Mutations in a minibinder designed against NusB

The starting design is a 73-residue minibinder that lays two helices against a largely helical surface of NusB, a transcription antitermination protein from Candidatus Lambdaproteobacteria. All structures and effects on binding described here are computed rather than measured, and may be mistaken.

Target sequence: MPQLDRRQARTLAFLCQYQRQRLPGIAPAEEMLMSSTRIKPKNLEFAQNLLATVLSRQEEIDRLIQKHSSNWKQSRLLEPLNALLRVSIAELLAVEEVDDKVVFNEAIEICRAYVGEKSIKLLNGILHAVSQEVRSD

Starting binder sequence: QDPLPQAILDLFAYLSSRYSRALLQGRPSAKRVKRRLQKVQDRMLARGNGEEGGLDEEEVEQIAAELAADDDD

Predicted complex (target, then binder):
């Protein structure tokens, strides 16, 4: 299932980003996750591209999160919410062929699984506002 | 915050740190921790897809208890 494969890749990118934020020195564990034979090489590349984009454009991505978080400092957002926002915004910036509504829906599903239902409104609001700024077509 | 997603993320972070440390230090426990981490990683990828067989609270507690009993710091 192509859609399920891409969802796995987004989940992989989220998990790796979260680990990078929590625990320095986890390269062996990250390598093990990335070497999973259950994820097709094309989808693994997709996840790696998202993570590379978060790293190379981190200042821009964090500025966008802070700008559109209303009265919230980014440092007060839940760590997994920050990780999800970073990966999702990286997709909005780097993967222009993907409809932003797909990015929103996929992020909501990961949020439900790993952040919590109560964070969905905040996540969705930030992603929509970021998309309006960076995808204004 | 729902306690189960946070407990799963905490277990994942702990196992990742434990495996990375054990491997880099050449400890014999690295192989055993690797198997536990692989199981958790597979279940977390499945959970993100909405698939059945994701970690539940009882399973998270069992894995944490096994790690506490397996004192190979």
């Amino acid at each position: 299932m192509p859609q399920l494969d891409r969802r796995q890749a987004r989940t992989l990118a989220f998990l790796c980003q979260y680990q990078r934020q929590r625990l320095p020195g986890i390269a062996p564990a990250e390598e093990m996750l990335m070497s999973s034979t259950r994820i097709k090489p094309k989808n693994l590349e997709f996840a790696q591209n998202l993570l590379a984009t978060v790293l190379s454009r981190q200042e821009e991505i964090d500025r966008l999160i802070q700008k559109h978080s209303s009265n919230w400092k980014q440092s007060r957002l839940l760590e997994p919410l920050n990780a999800l926002l970073r990966v999702s915004i990286a997709e909005l910036l780097a993967v222009e062929e993907v409809d932003d509504k797909v990015v929103f829906n996929e992020a909501i599903e990961i949020c439900r699984a790993y952040v919590g239902e109560k964070s969905i409104k905040l996540l969705n609001g930030i992603l929509h506002a970021v998309s309006q700024e960076v995808r204004s077509d | 915050q729902d306690p189960l997603p946070q407990a799963i993320l905490d277990l994942f972070a702990y196992l990742s740190s434990r495996y990375s440390r054990a491997l880099l230090q050449g400890r014999p426990s690295a192989k055993r921790v690797k198997r536990r981490l692989q199981k958790v990683q597979d279940r977390m990828l499945a959970r993100g897809n909405g698939e059945e067989g994701g970690l539940d609270e009882e399973e998270v507690e069992q894995i944490a208890a096994e790690l506490a009993a397996d004192d190979d710091d």

The binder's first helix runs from target Tyr114, past Tyr18 and Gln19, to Pro28 and Ala29. Its second helix returns across target Met32 and Leu33 toward Leu15 and Thr11. The interface is mostly nonpolar, with several hydrogen bonds and a salt bridge from binder Asp10 to target Arg22. Each mutant is made from, and compared with, the best binder so far, called the reference.

The S20A mutation removes a first-helix hydroxyl from a serine that packs on target Pro28 and hydrogen-bonds to the backbone of Ala29. It is predicted to be strongly deleterious. The alanine lies against target Leu23 and Ile26 instead, and binder Leu23 and Leu24 both lose contact with Pro28. The hydrogen bond probably holds this end of the helix in register.

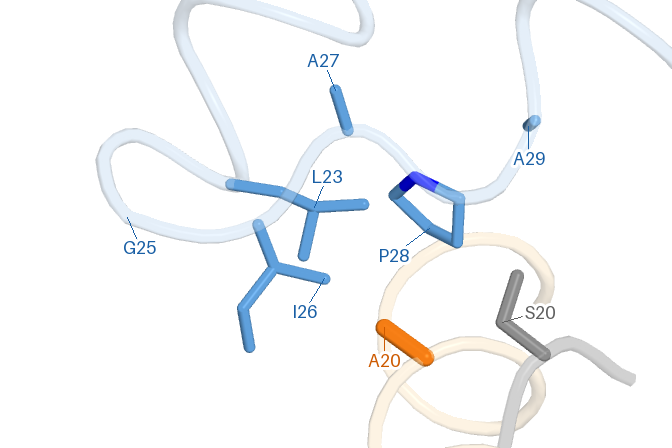
S20A is shown with target Leu23, Ile26, Pro28 and Ala29, with the old side chain in gray, the new one in orange and target residues in blue. Each close-up shows one of several predicted models, with close polar atoms joined by dashes; the description keeps to bonds found in a majority of the models.

I8V and Y19D are made together in the first helix, where Ile8 only grazes target Tyr114 and Tyr19 covers target Pro28, Ala29 and Met32. Predicted binding is greatly reduced, and the mutant cannot be placed reliably on the target. Exchanging an aromatic ring for a short, charged group on a nonpolar patch is a plausible cause, although I8V may contribute.

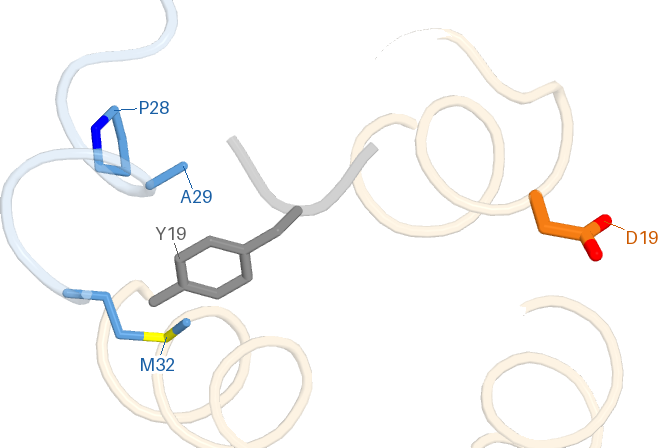
Y19D is shown near target Pro28, Ala29 and Met32, with the mutant superimposed on the reference pose.

P5D replaces a proline near the start of the first helix that rests on target Ala113 and Tyr114. The predicted effect is severely deleterious, leaving no dependable binding pose. A carboxylate is costly to strip of water and probably suits this nonpolar contact poorly.

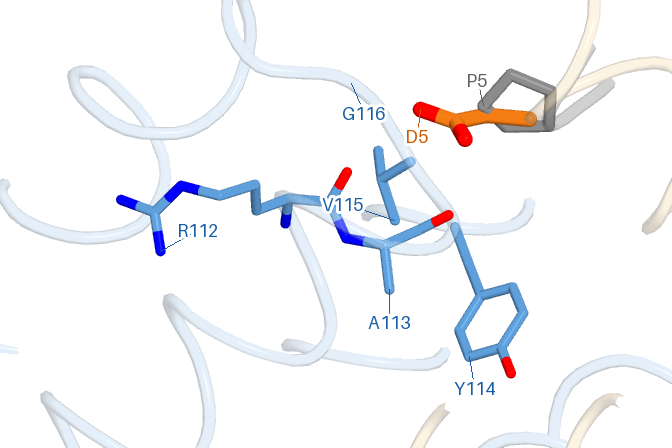
P5D is shown beside target Arg112 through Gly116.

The L9K and M44R pair alters both helices. Leu9 sits against target Tyr18, Pro80 and Tyr114, while Met44 packs on Leu15 and Tyr114 and hydrogen-bonds to the latter through its backbone. Predicted binding is sharply reduced. No well-defined complex emerges, perhaps because two positive charges now occupy positions facing hydrophobic surface; their separate effects are unknown.

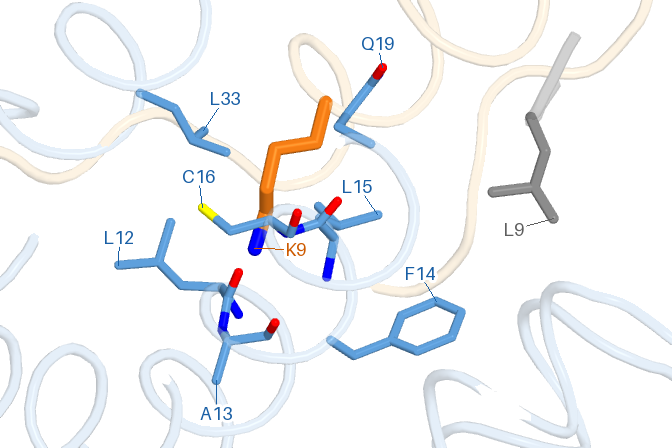
L9K is shown with target Phe14, Leu15, Gln19 and Leu33, with the mutant overlaid on the reference pose.

L9V shortens the same leucine, and is paired with A13E, one turn further on, where the alanine touches target Leu23. Together they are predicted to be highly deleterious, and the pose is again uncertain. Valine may fall short of the surface that leucine reaches, glutamate may be unwelcome beside target Leu23, or both.

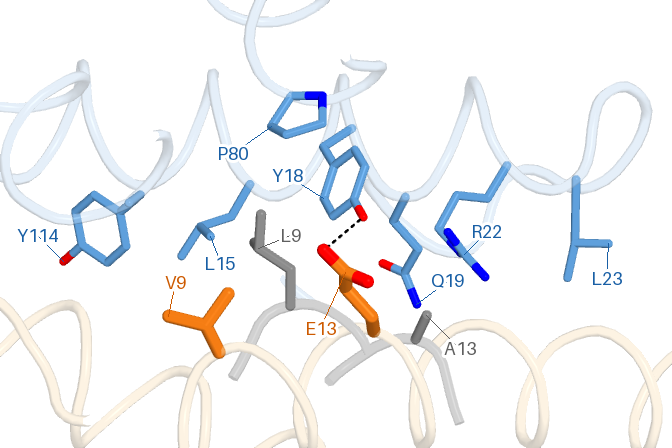
L9V and A13E are shown with target Tyr18, Arg22, Leu23, Pro80 and Tyr114.

In the second helix, Q41L replaces a glutamine that hydrogen-bonds to the backbone of target Ala29 and packs on Met32 and Leu33. Predicted binding is improved, and this mutant becomes the reference. Leu41 packs on target Leu33, as binder Phe12 and Leu37 now do too. Binder Gln6 gains a hydrogen bond to target Tyr18, while binder Leu23 and Leu37 lose contacts with target Pro28 and Ala29, respectively. A hydrophobic cluster around Leu33 appears to be worth more than the glutamine's hydrogen bond.

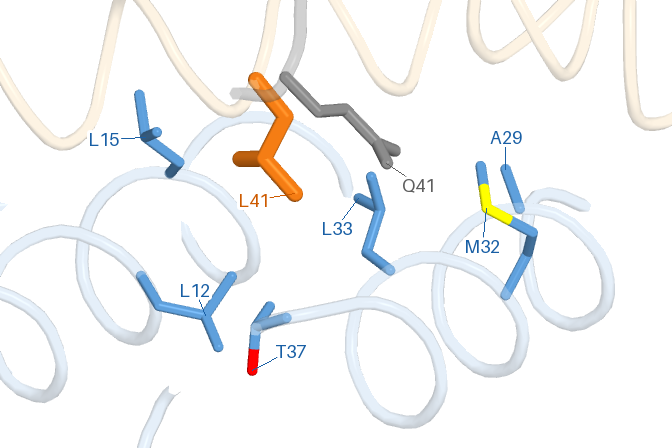
Q41L is shown with target Leu15, Ala29, Met32 and Leu33.

R47M changes a second-helix arginine that lies on target Tyr114 and donates a hydrogen bond to the backbone of Ala113. It is predicted to be deleterious. Methionine keeps the Tyr114 contact, but its side chain has no equivalent donor, which likely explains the loss.

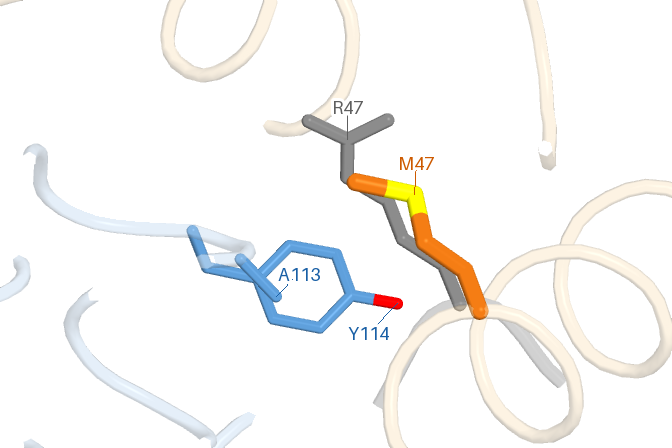
R47M is shown next to target Ala113 and Tyr114.

P5A and A13I are combined in the first helix. In the reference, Pro5 packs on target Tyr114 and Ala13 hardly reaches target Gln19 and Leu23. The pair is predicted to be beneficial, and both mutations join Q41L in the new reference. Ala5 retains the Tyr114 contact, and Ile13 packs against target Tyr18, Gln19, Arg22 and Leu23. Filling this space is the more evident explanation, but neither mutation is tested alone.

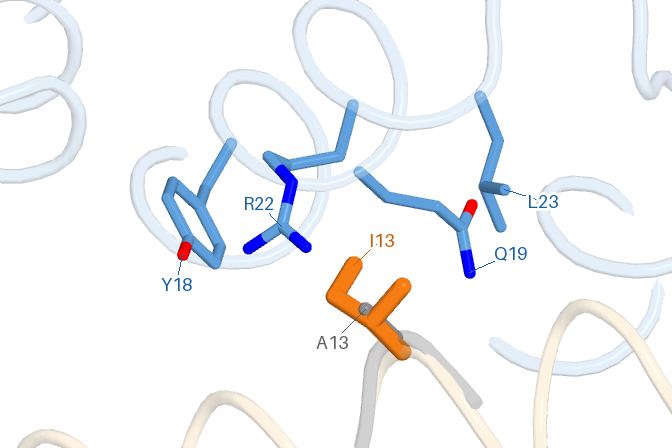
A13I is shown with target Tyr18, Gln19, Arg22 and Leu23.

S17A takes the hydroxyl off a first-helix serine that touches target Leu23. Predicted binding is essentially unchanged, so the reference stands. Alanine makes the same contact, suggesting that this hydroxyl contributes little.

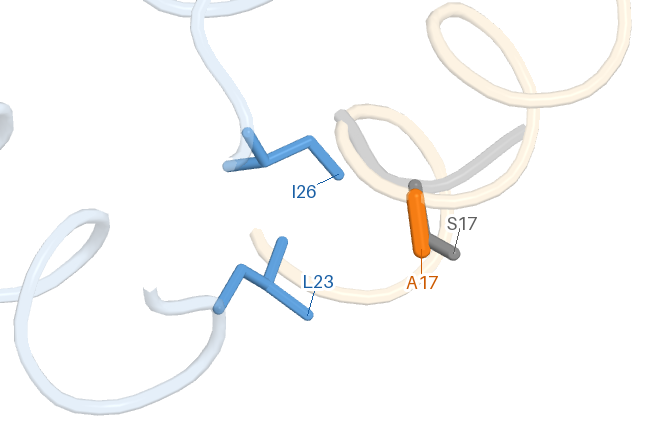
S17A is shown near target Leu23 and Ile26.

L9Y and M44F put aromatic rings in place of the leucine that contacts target Tyr18, Pro80 and Tyr114 and the methionine that contacts Leu15 and Tyr114. Predicted binding is much reduced. Both rings reach target Phe14, and Tyr9 hydrogen-bonds to the backbone of Tyr114. However, binder Asp10 loses its salt bridge to target Arg22, and binder Ser16 no longer packs on target Gln19. The added bulk may displace the first helix despite creating new contacts.

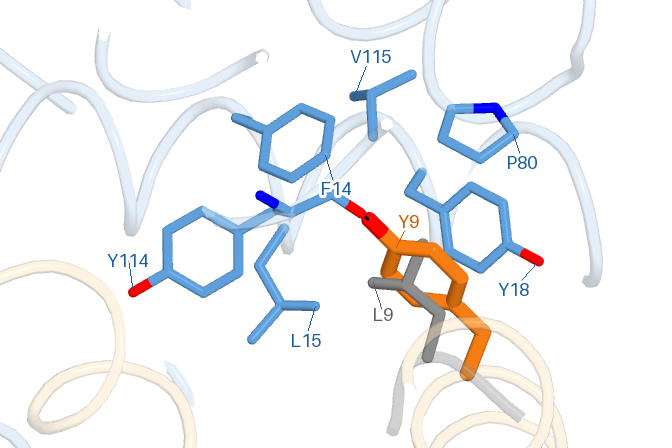
L9Y is shown with target Phe14, Tyr18, Pro80 and Tyr114.

L9F places another ring at that leucine's position, accompanied by K34E in the second helix, where the lysine lies on target Met32. This combination is predicted to be strongly deleterious. Phe9 adds a contact with target Phe14 and Glu34 still touches Met32, but the salt bridge to target Arg22 breaks again and binder Ile13 loses target Gln19. The recurring break suggests that a ring at position 9 shifts the helix, though the charge reversal could also matter.

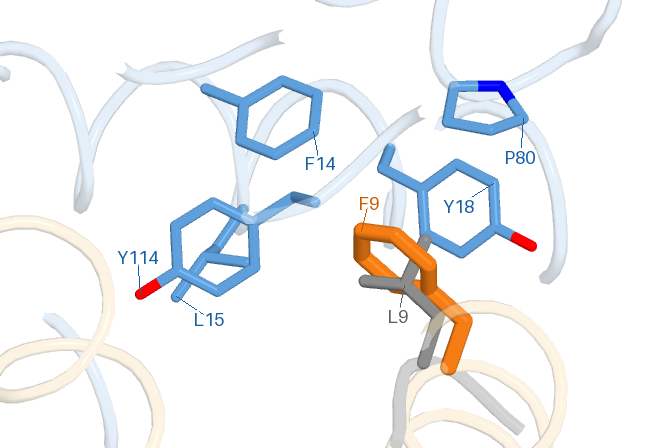
L9F is shown with target Phe14, Leu15, Tyr18, Pro80 and Tyr114.

L23R introduces a charge late in the first helix, where the leucine packs on target Pro28. The predicted effect is neutral and the mutation is not retained. Arginine also touches Pro28, probably using its aliphatic portion while its charge stays in water.

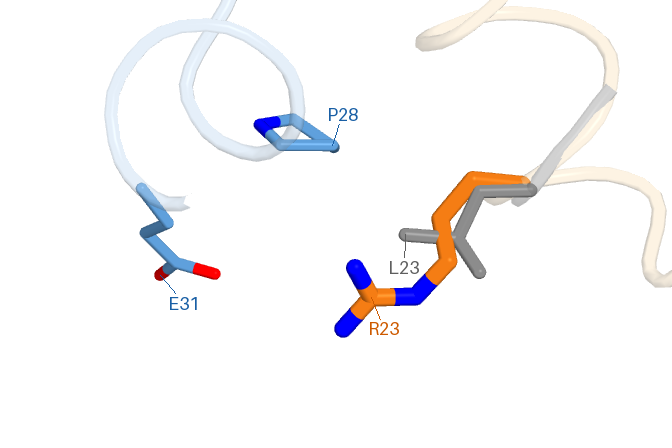
L23R is shown beside target Pro28 and Glu31.

Q38H exchanges a second-helix glutamine that rests against target Ser36. Predicted binding stays about the same, as does the reference. Histidine only brushes target Met32, so the Ser36 contact seems dispensable.

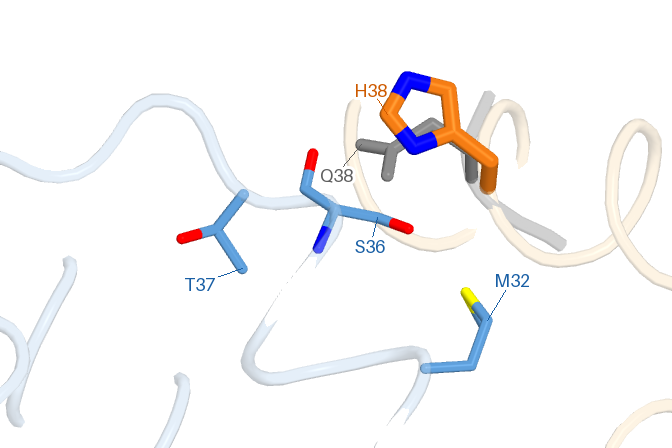
Q38H is shown with target Met32, Ser36 and Thr37.

S17F and G48S enlarge one residue in each helix. Ser17 touches target Leu23, and Gly48 makes only glancing contact with target Arg7, Thr11, Ala113 and Tyr114. The pair is predicted to be neutral and is not carried forward. Phe17 still packs on Leu23, and Ser48 hydrogen-bonds to Thr11. The new bond may merely replace bonds to water, or the two mutations may offset each other.

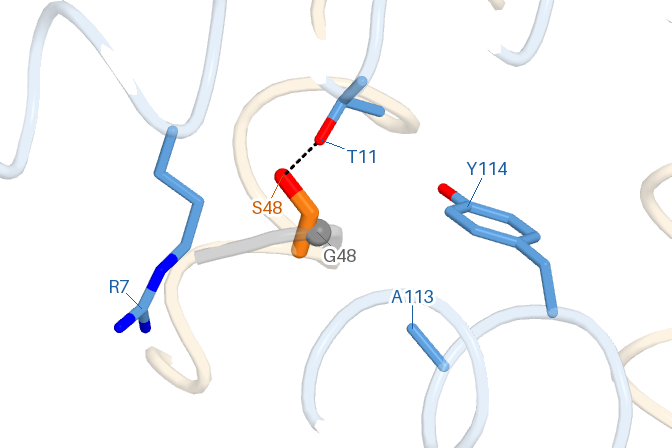
G48S is shown with target Arg7, Thr11, Ala113 and Tyr114.

F12M and L45Y also span the two helices, with Phe12 packing on target Leu15, Gln19 and Leu33, and Leu45 on target Gln8, Thr11 and Leu12. Predicted binding is reduced. Met12 keeps only the Leu15 contact, while Tyr45 extends to target Leu15 and Thr37 and hydrogen-bonds to Ser36. Weaker packing around Leu33 may outweigh these gains, or the tyrosine may itself fit poorly.

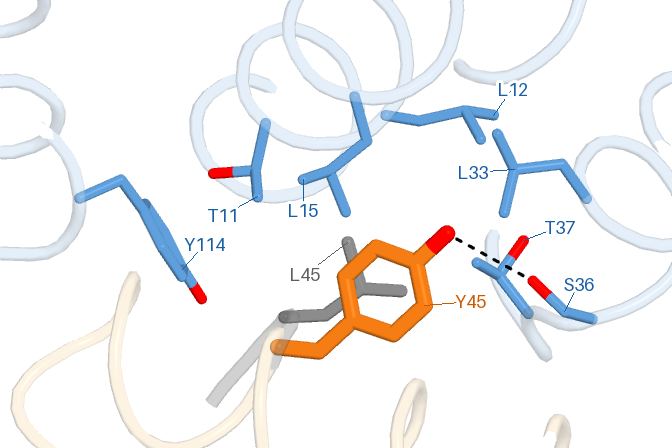
L45Y is shown with target Thr11, Leu12, Leu15, Ser36 and Thr37.

L45A, made alone, truncates the leucine that lies on target Gln8, Thr11 and Leu12. The mutation is predicted to be highly deleterious. Alanine loses all three contacts and just skims target Tyr114, and binder Arg47 stops packing on that tyrosine. This position apparently needs enough nonpolar bulk to seat the end of the second helix.

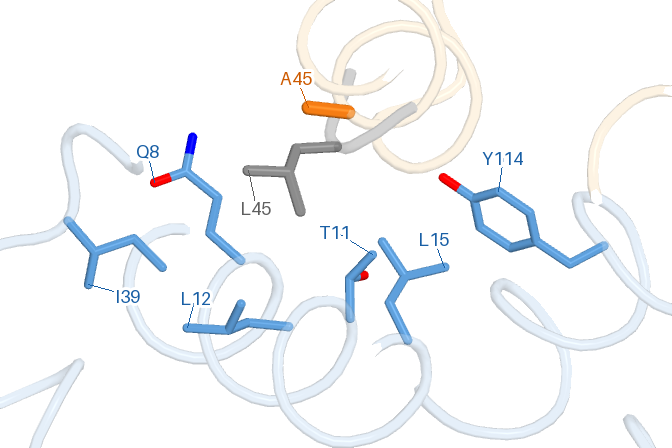
L45A is shown with target Gln8, Thr11, Leu12 and Tyr114.

Q6P and I8V change two first-helix residues that touch the target only lightly, Gln6 at Tyr18, Arg22 and Pro80, and Ile8 at Tyr114. Predicted binding is greatly reduced. Pro6 makes no consistent contact, and Val8 remains marginal. Elsewhere, the salt bridge to target Arg22, the hydrogen bond to target Ala113 and the packing on target Gln8 all disappear. The mutated residues' own contacts do not explain so large an effect; proline and valine both favor helices less than the residues they replace and may disturb the backbone.

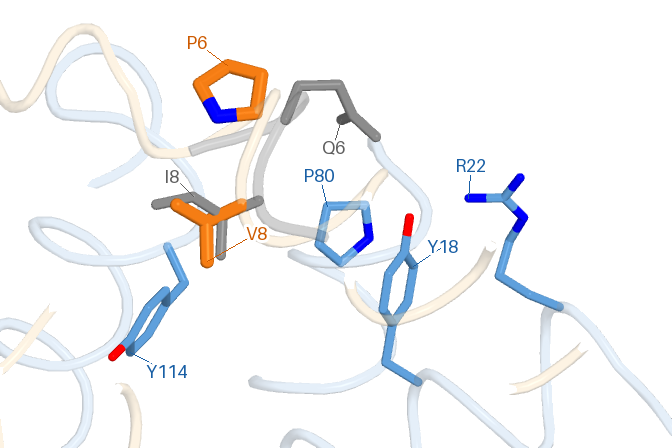
Q6P and I8V are shown with target Tyr18, Arg22, Pro80 and Tyr114.

The best design overall carries P5A, A13I and Q41L. Its interface is modelled with confidence, and its predicted binding is greatly improved over the starting design.

Final binder sequence: QDPLAQAILDLFIYLSSRYSRALLQGRPSAKRVKRRLQKVLDRMLARGNGEEGGLDEEEVEQIAAELAADDDD

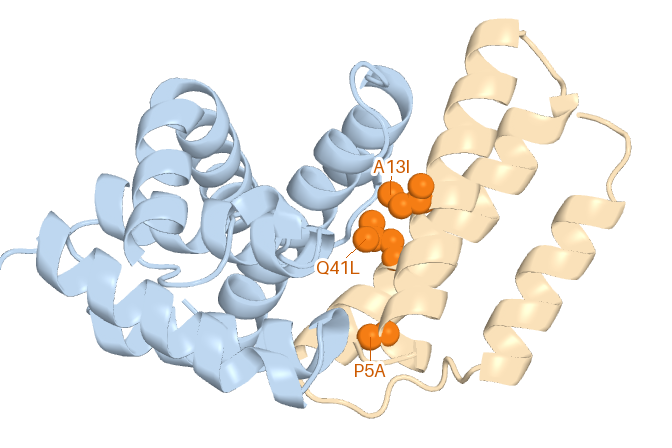
The final complex is shown with the target in pale blue, the binder in pale orange and the side chains that differ from the start as orange spheres.

For this target, the predictions favor well-fitted hydrophobic side chains on both binder helices. Single mutations support leucine at position 41 against target Leu33 and at position 45 against Gln8, Thr11 and Leu12. Evidence from paired mutations favors Leu9, Phe12, Ile13, Tyr19 and Met44, which together cover target Leu15, Tyr18, Leu23, Pro28, Met32, Leu33 and Tyr114. Position 5 suits a small nonpolar residue.

The predictions also favor keeping the hydrogen bonds from binder Ser20 and Arg47 to the target backbone, and the salt bridge from binder Asp10 to target Arg22 is absent in several poor mutants. Binder positions 17, 23 and 38 tolerate the substitutions tried. The changes to avoid are aspartate at position 5 and alanine at 20 or 45 and, less certainly, charges at 9, 13, 19 or 44, an aromatic or shorter side chain at 9, and proline at 6.